The target is a TPR repeat-containing protein from Nitratireductor pacificus.

Target sequence: MMHEELKPTEQAAFDRANRGIELGVDAKHAQSLEEWRAATEIVGSGDVREDLAQWVKSGYGAALYDTGAYAEAIEIALETLQWSEAQRSVLSLLTVARSQLALGYTDAAKPYLQKIHERIGADIYEQFEDDKHATIRSAL

Starting nanobody, numbered sequentially along the chain: QVQLVESGGGLVQAGGSLRLSCAASGFTDRDAVMYWYRQAPGKEREWVAAISELLGKREYADSVKGRFTISRDNAKNTVYLQMNSLKPEDTAVYYCYVYASGQYWGQGTQVTVSA

Here is the predicted structure of the unmutated complex.
């Protein structure tokens, strides 16, 4: 039974974001991105809880990265960076660092890689494909 | 290191109940969403339920609404799935999954519902 304090717009955004997650689990990244985009539009046009808006946008940034939209992913992830870090999450840091590495901006990625390593240690290597590991070691 | 450990599965007759647990150990993001998925033999993995602590929200697949309840004990960092009115079609391996900075899967726990 749903708690009575939810606004309809908040419910709609949460439902779309969860669909995006489900599609992402199945590696359907283009479809996942469309659900995240819809959720982001809802939280941008309505009066919704700030924590929901930030959470949705942080997931949207990651979904942009998954489709190869690296410049846009960086733009969105920088907007959510402080909020994400306040939740003890490295998601927005990962989105920025991954996208910068994909664009060949290795020097720009270094401070983000260092912050990720400060938070999760050696687990950072599980968050990047093997061909990035030498670059990560150099940055740390 | 984050680990997810499911427990509470077993054999039960139709109409019975089971309570699954998913214990998270290590550091967990405050904005994480926790899920139960299940996979029956020869079928694709399917979503069952979700809980967001940050948003105070619970969601269920249509096939389990009214029978299953997801809940969380924040002090223990544990998510539960209370399964009532079990049917043979609920037979599956049940997996805990966390969406956060990374994607974390548990090893699964077997639920078998006999006629």
């Amino acid at each position: 039974m749903m708690h009575e304090e939810l606004k309809p717009t908040e419910q709609a955004a949460f439902d779309r974001a969860n669909r995006g997650i489900e599609l992402g689990v199945d590696a359907k990244h283009a479809q996942s991105l469309e659900e995240w985009r819809a959720a982001t539009e809802i939280v941008g046009s309505g009066d919704v809880r700030e924590d929901l808006a930030q959470w949705v946008k942080s997931g949207y940034g990651a979904a942009l990265y998954d489709t190869g939209a690296y410049a846009e992913a960086i733009e969105i992830a920088l907007e959510t960076l402080q909020w994400s870090e306040a939740q003890r999450s490295v998601l927005s840091l990962l989105t920025v660092a991954r996208s910068q590495l994909a664009l060949g901006y290795t020097d720009a990625a270094k401070p983000y890689l260092q912050k990720i390593h400060e938070r999760i240690g050696a687990d950072i290597y599980e968050q990047f494909e093997d061909d990035k590991h030498a670059t990560i070691r150099s940055a740390l | 290191q984050v680990q997810l450990v499911e427990s509470g599965g077993g054999l039960v007759q139709a109409g019975g109940s089971l309570r699954l647990s998913c214990a998270a150990s290590g550091f967990t993001d405050r904005d994480a969403v926790m899920y139960w998925y299940r996979q029956a033999p020869g079928k694709e993995r399917e979503w069952v339920a979700a809980i967001s602590e940050l948003l105070g929200k619970r969601e269920y697949a249509d096939s389990v609404k009214g029978r299953f309840t997801i809940s969380r004990d924040n002090a223990k960092n544990t998510v539960y799935l209370q399964m009532n009115s079990l049917k043979p079609e609920d037979t599956a391996v049940y997996y805990c999954y966390v969406y956060a900075s990374g994607q974390y899967w548990g090893q699964g726990t077997q639920v078998t519902v006999s006629a």

All structures and effects on binding described here are computed, reflecting how a prediction rates each interface, and none is measured.

The first candidate is Y99H, in the binder's CDR3, where tyrosine lies against the target's I21 and W36. It ranks far worse than the starting design, which remains the template. Histidine keeps I21 but loses W36, probably because its ring is too small and polar for this greasy patch.

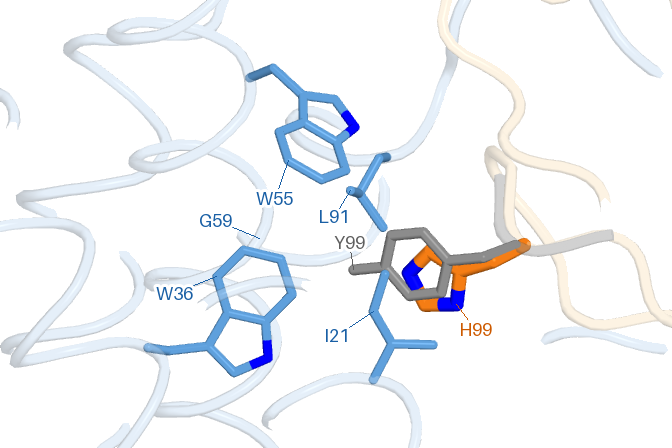
Y99H near the target's I21 and W36, with the old side chain gray, the new one orange and target residues blue. These views use one predicted model apiece and draw its polar contacts as dashes; the text follows the consensus of the predictions, so the two can differ.

In CDR2, L55F replaces a leucine that nestles among the target's F14, L52 and W55 and forms a backbone hydrogen bond with its R49. The swap is predicted to improve binding, and the candidate becomes the template. Phenylalanine gives up that bond but keeps the nonpolar neighbors and adds the target's D51. A flat ring likely fills this aromatic pocket more fully.

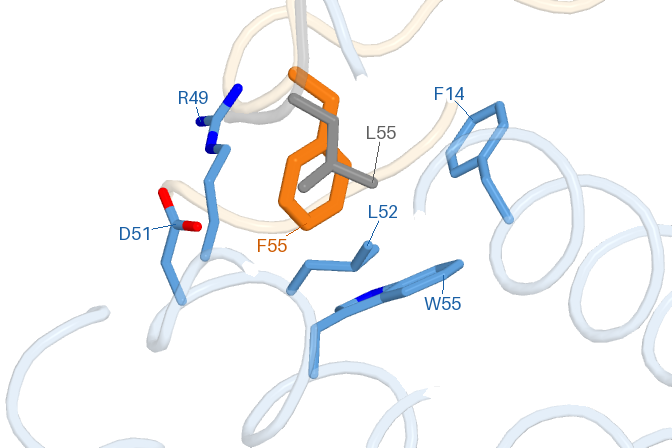
L55F among the target's F14, R49, D51, L52 and W55.

D31Q alters a CDR1 aspartate resting on the target's W55, W83 and Q87. Predicted binding is essentially unchanged, so the template stays. Glutamine adds hydrogen bonds to the target's S58, S84 and S89, and its backbone bonds to W55. These may only repay the cost of shedding water and immobilizing a longer side chain.

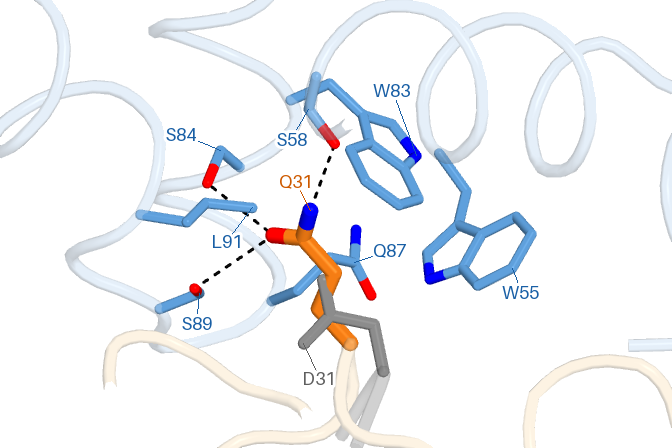
D31Q with the target's W55, S58, W83, S84, Q87 and S89.

S101G removes a CDR3 side chain from a residue that hydrogen bonds to the target's S89 and V90 backbone and leans on V90. This candidate scores below the template. Glycine merely grazes the target's S89, V90, L91 and L94, and the missing bonds plausibly account for the drop.

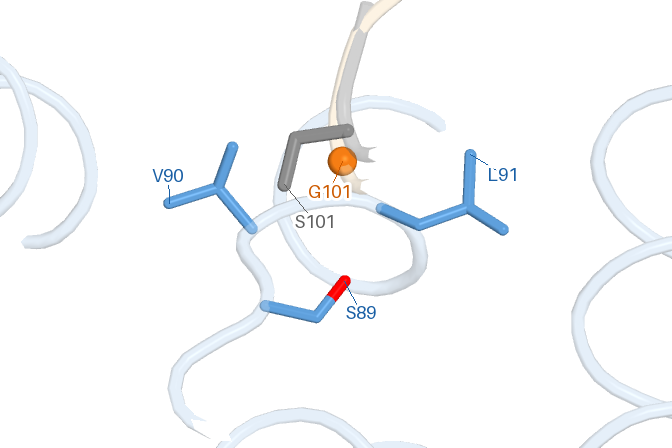
S101G beside the target's S89, V90 and L91.

D31N+Y99T changes both the CDR1 aspartate on the target's W55, W83 and Q87 and the CDR3 tyrosine on its I21 and W36. The pair ranks far worse, and no reliable binding arrangement emerges. Losing the large ring is a reasonable suspect, given Y99H, but neither swap is tested alone.

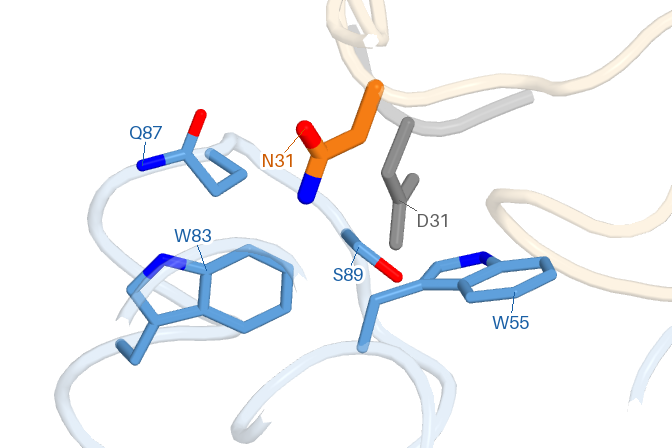
D31N near the target's W55, W83, Q87 and S89.

E59H concerns a CDR2 glutamate that hydrogen bonds to the target's Q11 and touches F14, while sitting near the like charge of D15. The result is a poorer predicted binder. Histidine keeps both contacts and bonds to D15, which looks favorable, so the local chemistry does not explain the outcome. Elsewhere, the binder's K57 slips off the target's F14.

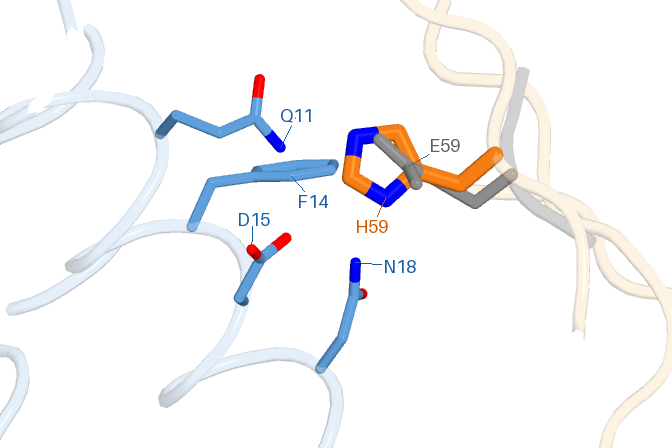
E59H with the target's Q11, F14, D15 and N18.

A100G+S101G trims adjacent CDR3 residues: an alanine that brushes the target's L91, and the serine bonded to its S89 and V90. This candidate scores above the template and replaces it. Both glycines touch the target only lightly, while the binder's D31 gains a backbone bond to the target's W55 and its Q1 meets the target's D123.

Since S101G alone ranks worse, A100G makes the difference in this pairing, although it is never tried by itself. Consecutive glycines may let the loop bend in a way that seats the rest of the binder better.

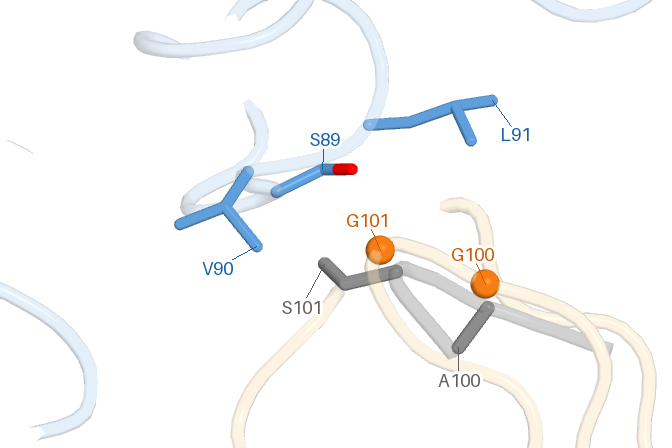
A100G+S101G beside the target's S89, V90 and L91.

F55Y adds a hydroxyl to the CDR2 ring held by the target's F14, D51, L52 and W55. Predicted binding is sharply reduced. Tyrosine bonds to the target's D51 backbone, but the binder's D31 loses its bond to the target's W55 and the binder's L54 leaves the target's W83. Accommodating the hydroxyl may push the neighboring loops out of position.

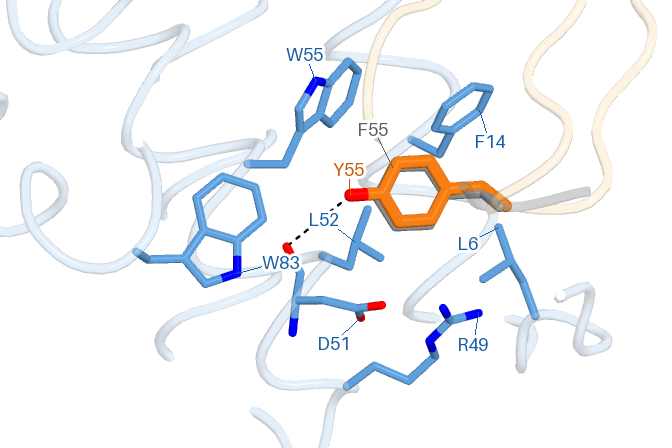
F55Y among the target's F14, D51, L52, W55 and W83.

D31W+G56L enlarges the CDR1 aspartate on the target's W55, W83 and Q87, along with a CDR2 glycine that has no lasting target contact. The candidate ranks far below the template. The tryptophan reaches the target's D51 and bonds to Q87 but loses W55, while the leucine meets the target's H3. The binder's D29, R30 and L54 also lose contacts. Crowding is plausible, though either swap could be responsible.

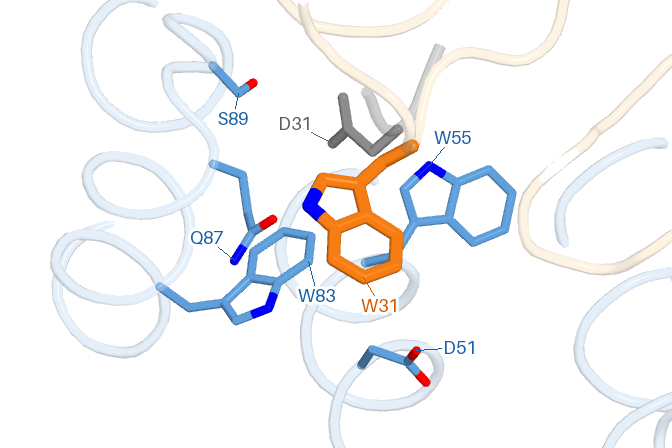
D31W with the target's D51, W55, W83, Q87 and S89.

G101L puts a bulky side chain where CDR3 skims the target's S89, V90, L91, L94 and Q127. It is predicted to impair binding severely. Leucine makes only faint contact with the target's V90 and L94, suggesting that it finds no pocket and restricts the loop.

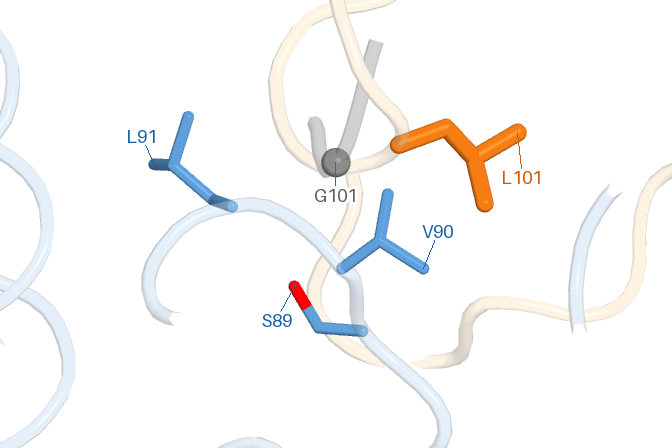
G101L beside the target's S89, V90 and L91.

Further along CDR3, Q103T shortens a glutamine in slight contact with the target's Q127. This candidate ranks worse. The new residue forms a backbone hydrogen bond with Q127, so the contacts offer no clear reason for the decline.

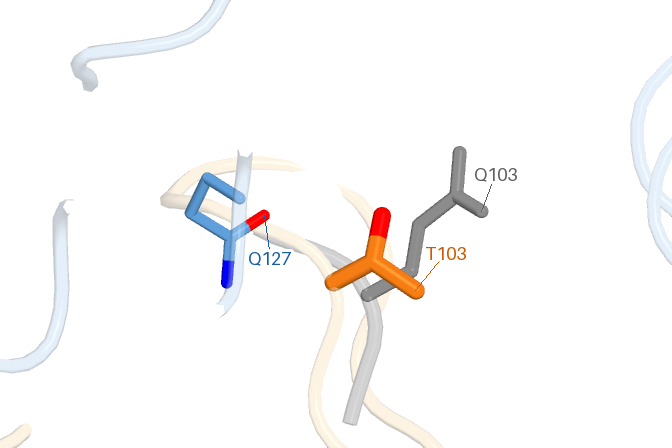
Q103T next to the target's Q127.

G101T returns to the CDR3 glycine that skims the target's S89 to L91, L94 and Q127. It scores well below the template. Threonine only brushes the target's R88 to L91 and I120, and the binder's Q1 leaves the target's D123. With both polar and nonpolar replacements faring badly, the likely problem is a branched side chain in a loop that needs glycine's freedom.

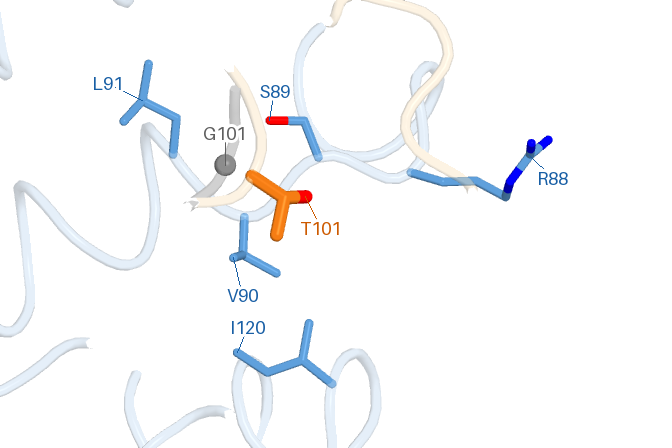
G101T near the target's R88, S89, V90, L91 and I120.

Y104L replaces a CDR3 tyrosine that hydrogen bonds to the target's Q127. Predicted binding is reduced. Leucine holds no steady contact with the target, and the binder's Q1 again parts from the target's D123. This polar edge seems to reward a side chain able to reach it and form a hydrogen bond.

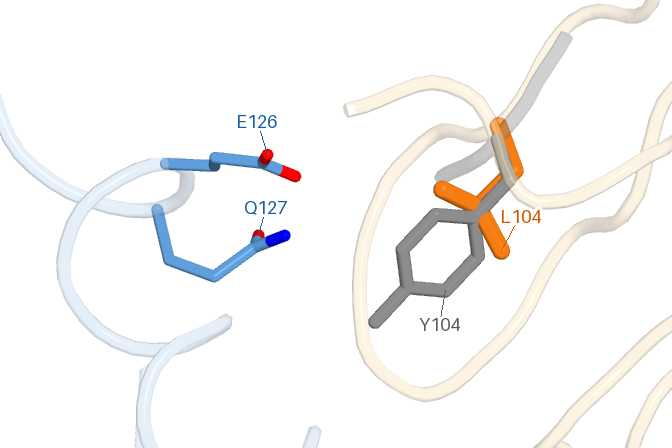
Y104L near the target's E126 and Q127.

Y99W enlarges the CDR3 ring lying on the target's I21 and W36. The candidate is a better predicted binder and becomes the template. Tryptophan retains both partners and extends to the target's W55, G59 and L91. Its broad face probably fills a hollow that tyrosine only partly covers and histidine covers still less.

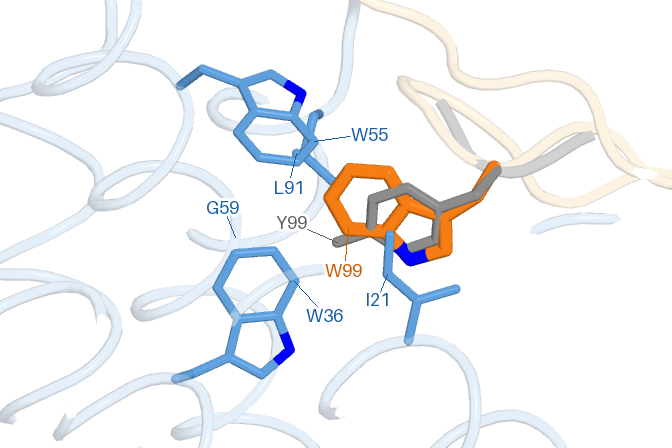
Y99W among the target's I21, W36, W55, G59 and L91.

L54F changes a CDR2 leucine that touches the target's W83 and bonds through its backbone to the target's H3. It ranks about level with the template, which is kept. Phenylalanine stays on W83 and gains the target's D51 and Q87 but loses the H3 bond, apparently an even trade.

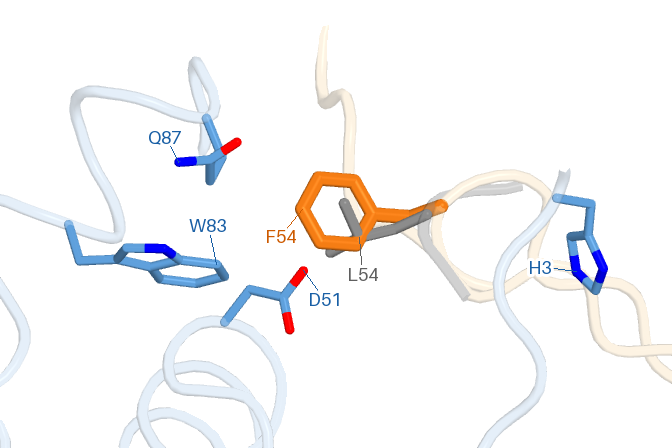
L54F with the target's H3, D51, W83 and Q87.

W99D+G102L pairs swaps in CDR3, at the tryptophan spanning the target's I21, W36, W55, G59 and L91 and at a glycine just reaching its Q127. The candidate ranks far worse and cannot be placed on the target with confidence. A charge in the nonpolar hollow should be costly, and leucine may hinder the loop, but their effects cannot be separated.

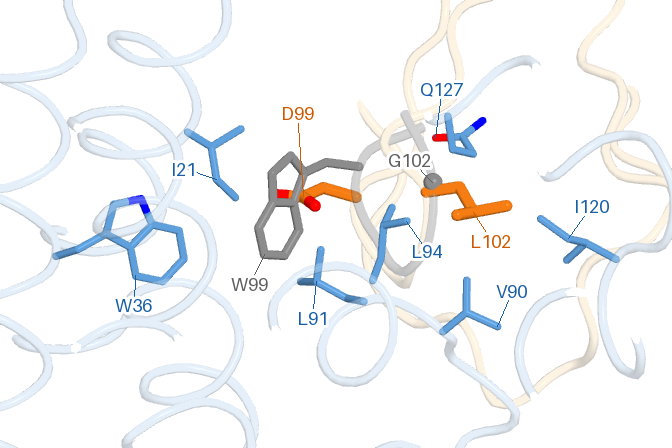
W99D+G102L near the target's I21, W36, L91, L94 and Q127.

F55W enlarges the CDR2 ring that now contacts the target's L6, F14, D51, L52 and W55. This swap is predicted to impair binding. The new tryptophan gains the target's R49 but loses L6, and the binder's E53 loses its backbone bond to the target's H3. The pocket seems sized for phenylalanine, with leucine underfilling it and larger rings disturbing its surroundings.

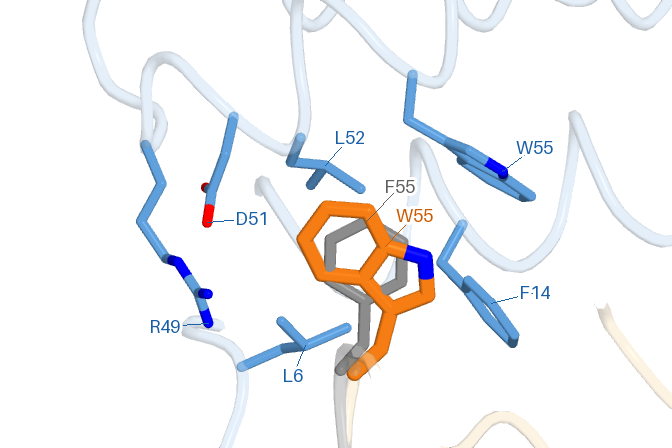
F55W among the target's L6, F14, R49, D51, L52 and W55.

The best design carries L55F+Y99W+A100G+S101G. It ranks far better than the starting nanobody, and its interface is predicted with confidence.

Final sequence: QVQLVESGGGLVQAGGSLRLSCAASGFTDRDAVMYWYRQAPGKEREWVAAISELFGKREYADSVKGRFTISRDNAKNTVYLQMNSLKPEDTAVYYCYVWGGGQYWGQGTQVTVSA

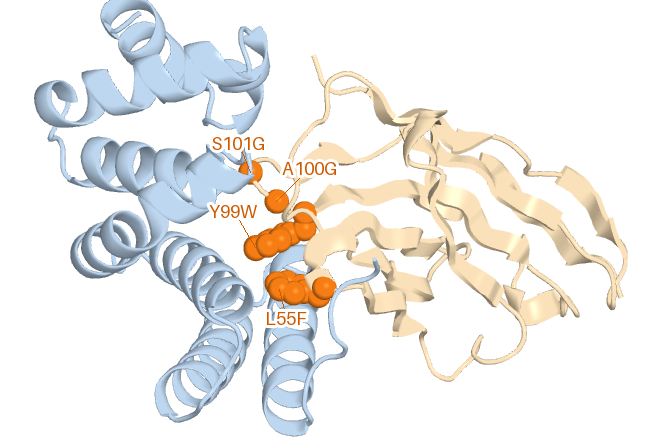
The final complex, with the target pale blue, the binder pale orange and side chains that differ from the start as orange spheres.

The predictions favor a binder with two well-fitted aromatic anchors: phenylalanine at 55, against the target's F14, L52 and W55, and tryptophan at 99, across its I21, W36, W55 and L91. They also favor glycines at 100 and 101 together, and keeping the binder's polar E59 near the target's Q11 and its Q103 and Y104 near the target's Q127. Binder positions 31 and 54 allow some latitude, accepting glutamine and phenylalanine respectively without gain.

The predictions disfavor a hydroxyl or larger ring at 55, a small polar residue at 99 and branched side chains at 101. On this target, modelled binding appears to depend more on matching each pocket's shape than on adding hydrogen bonds.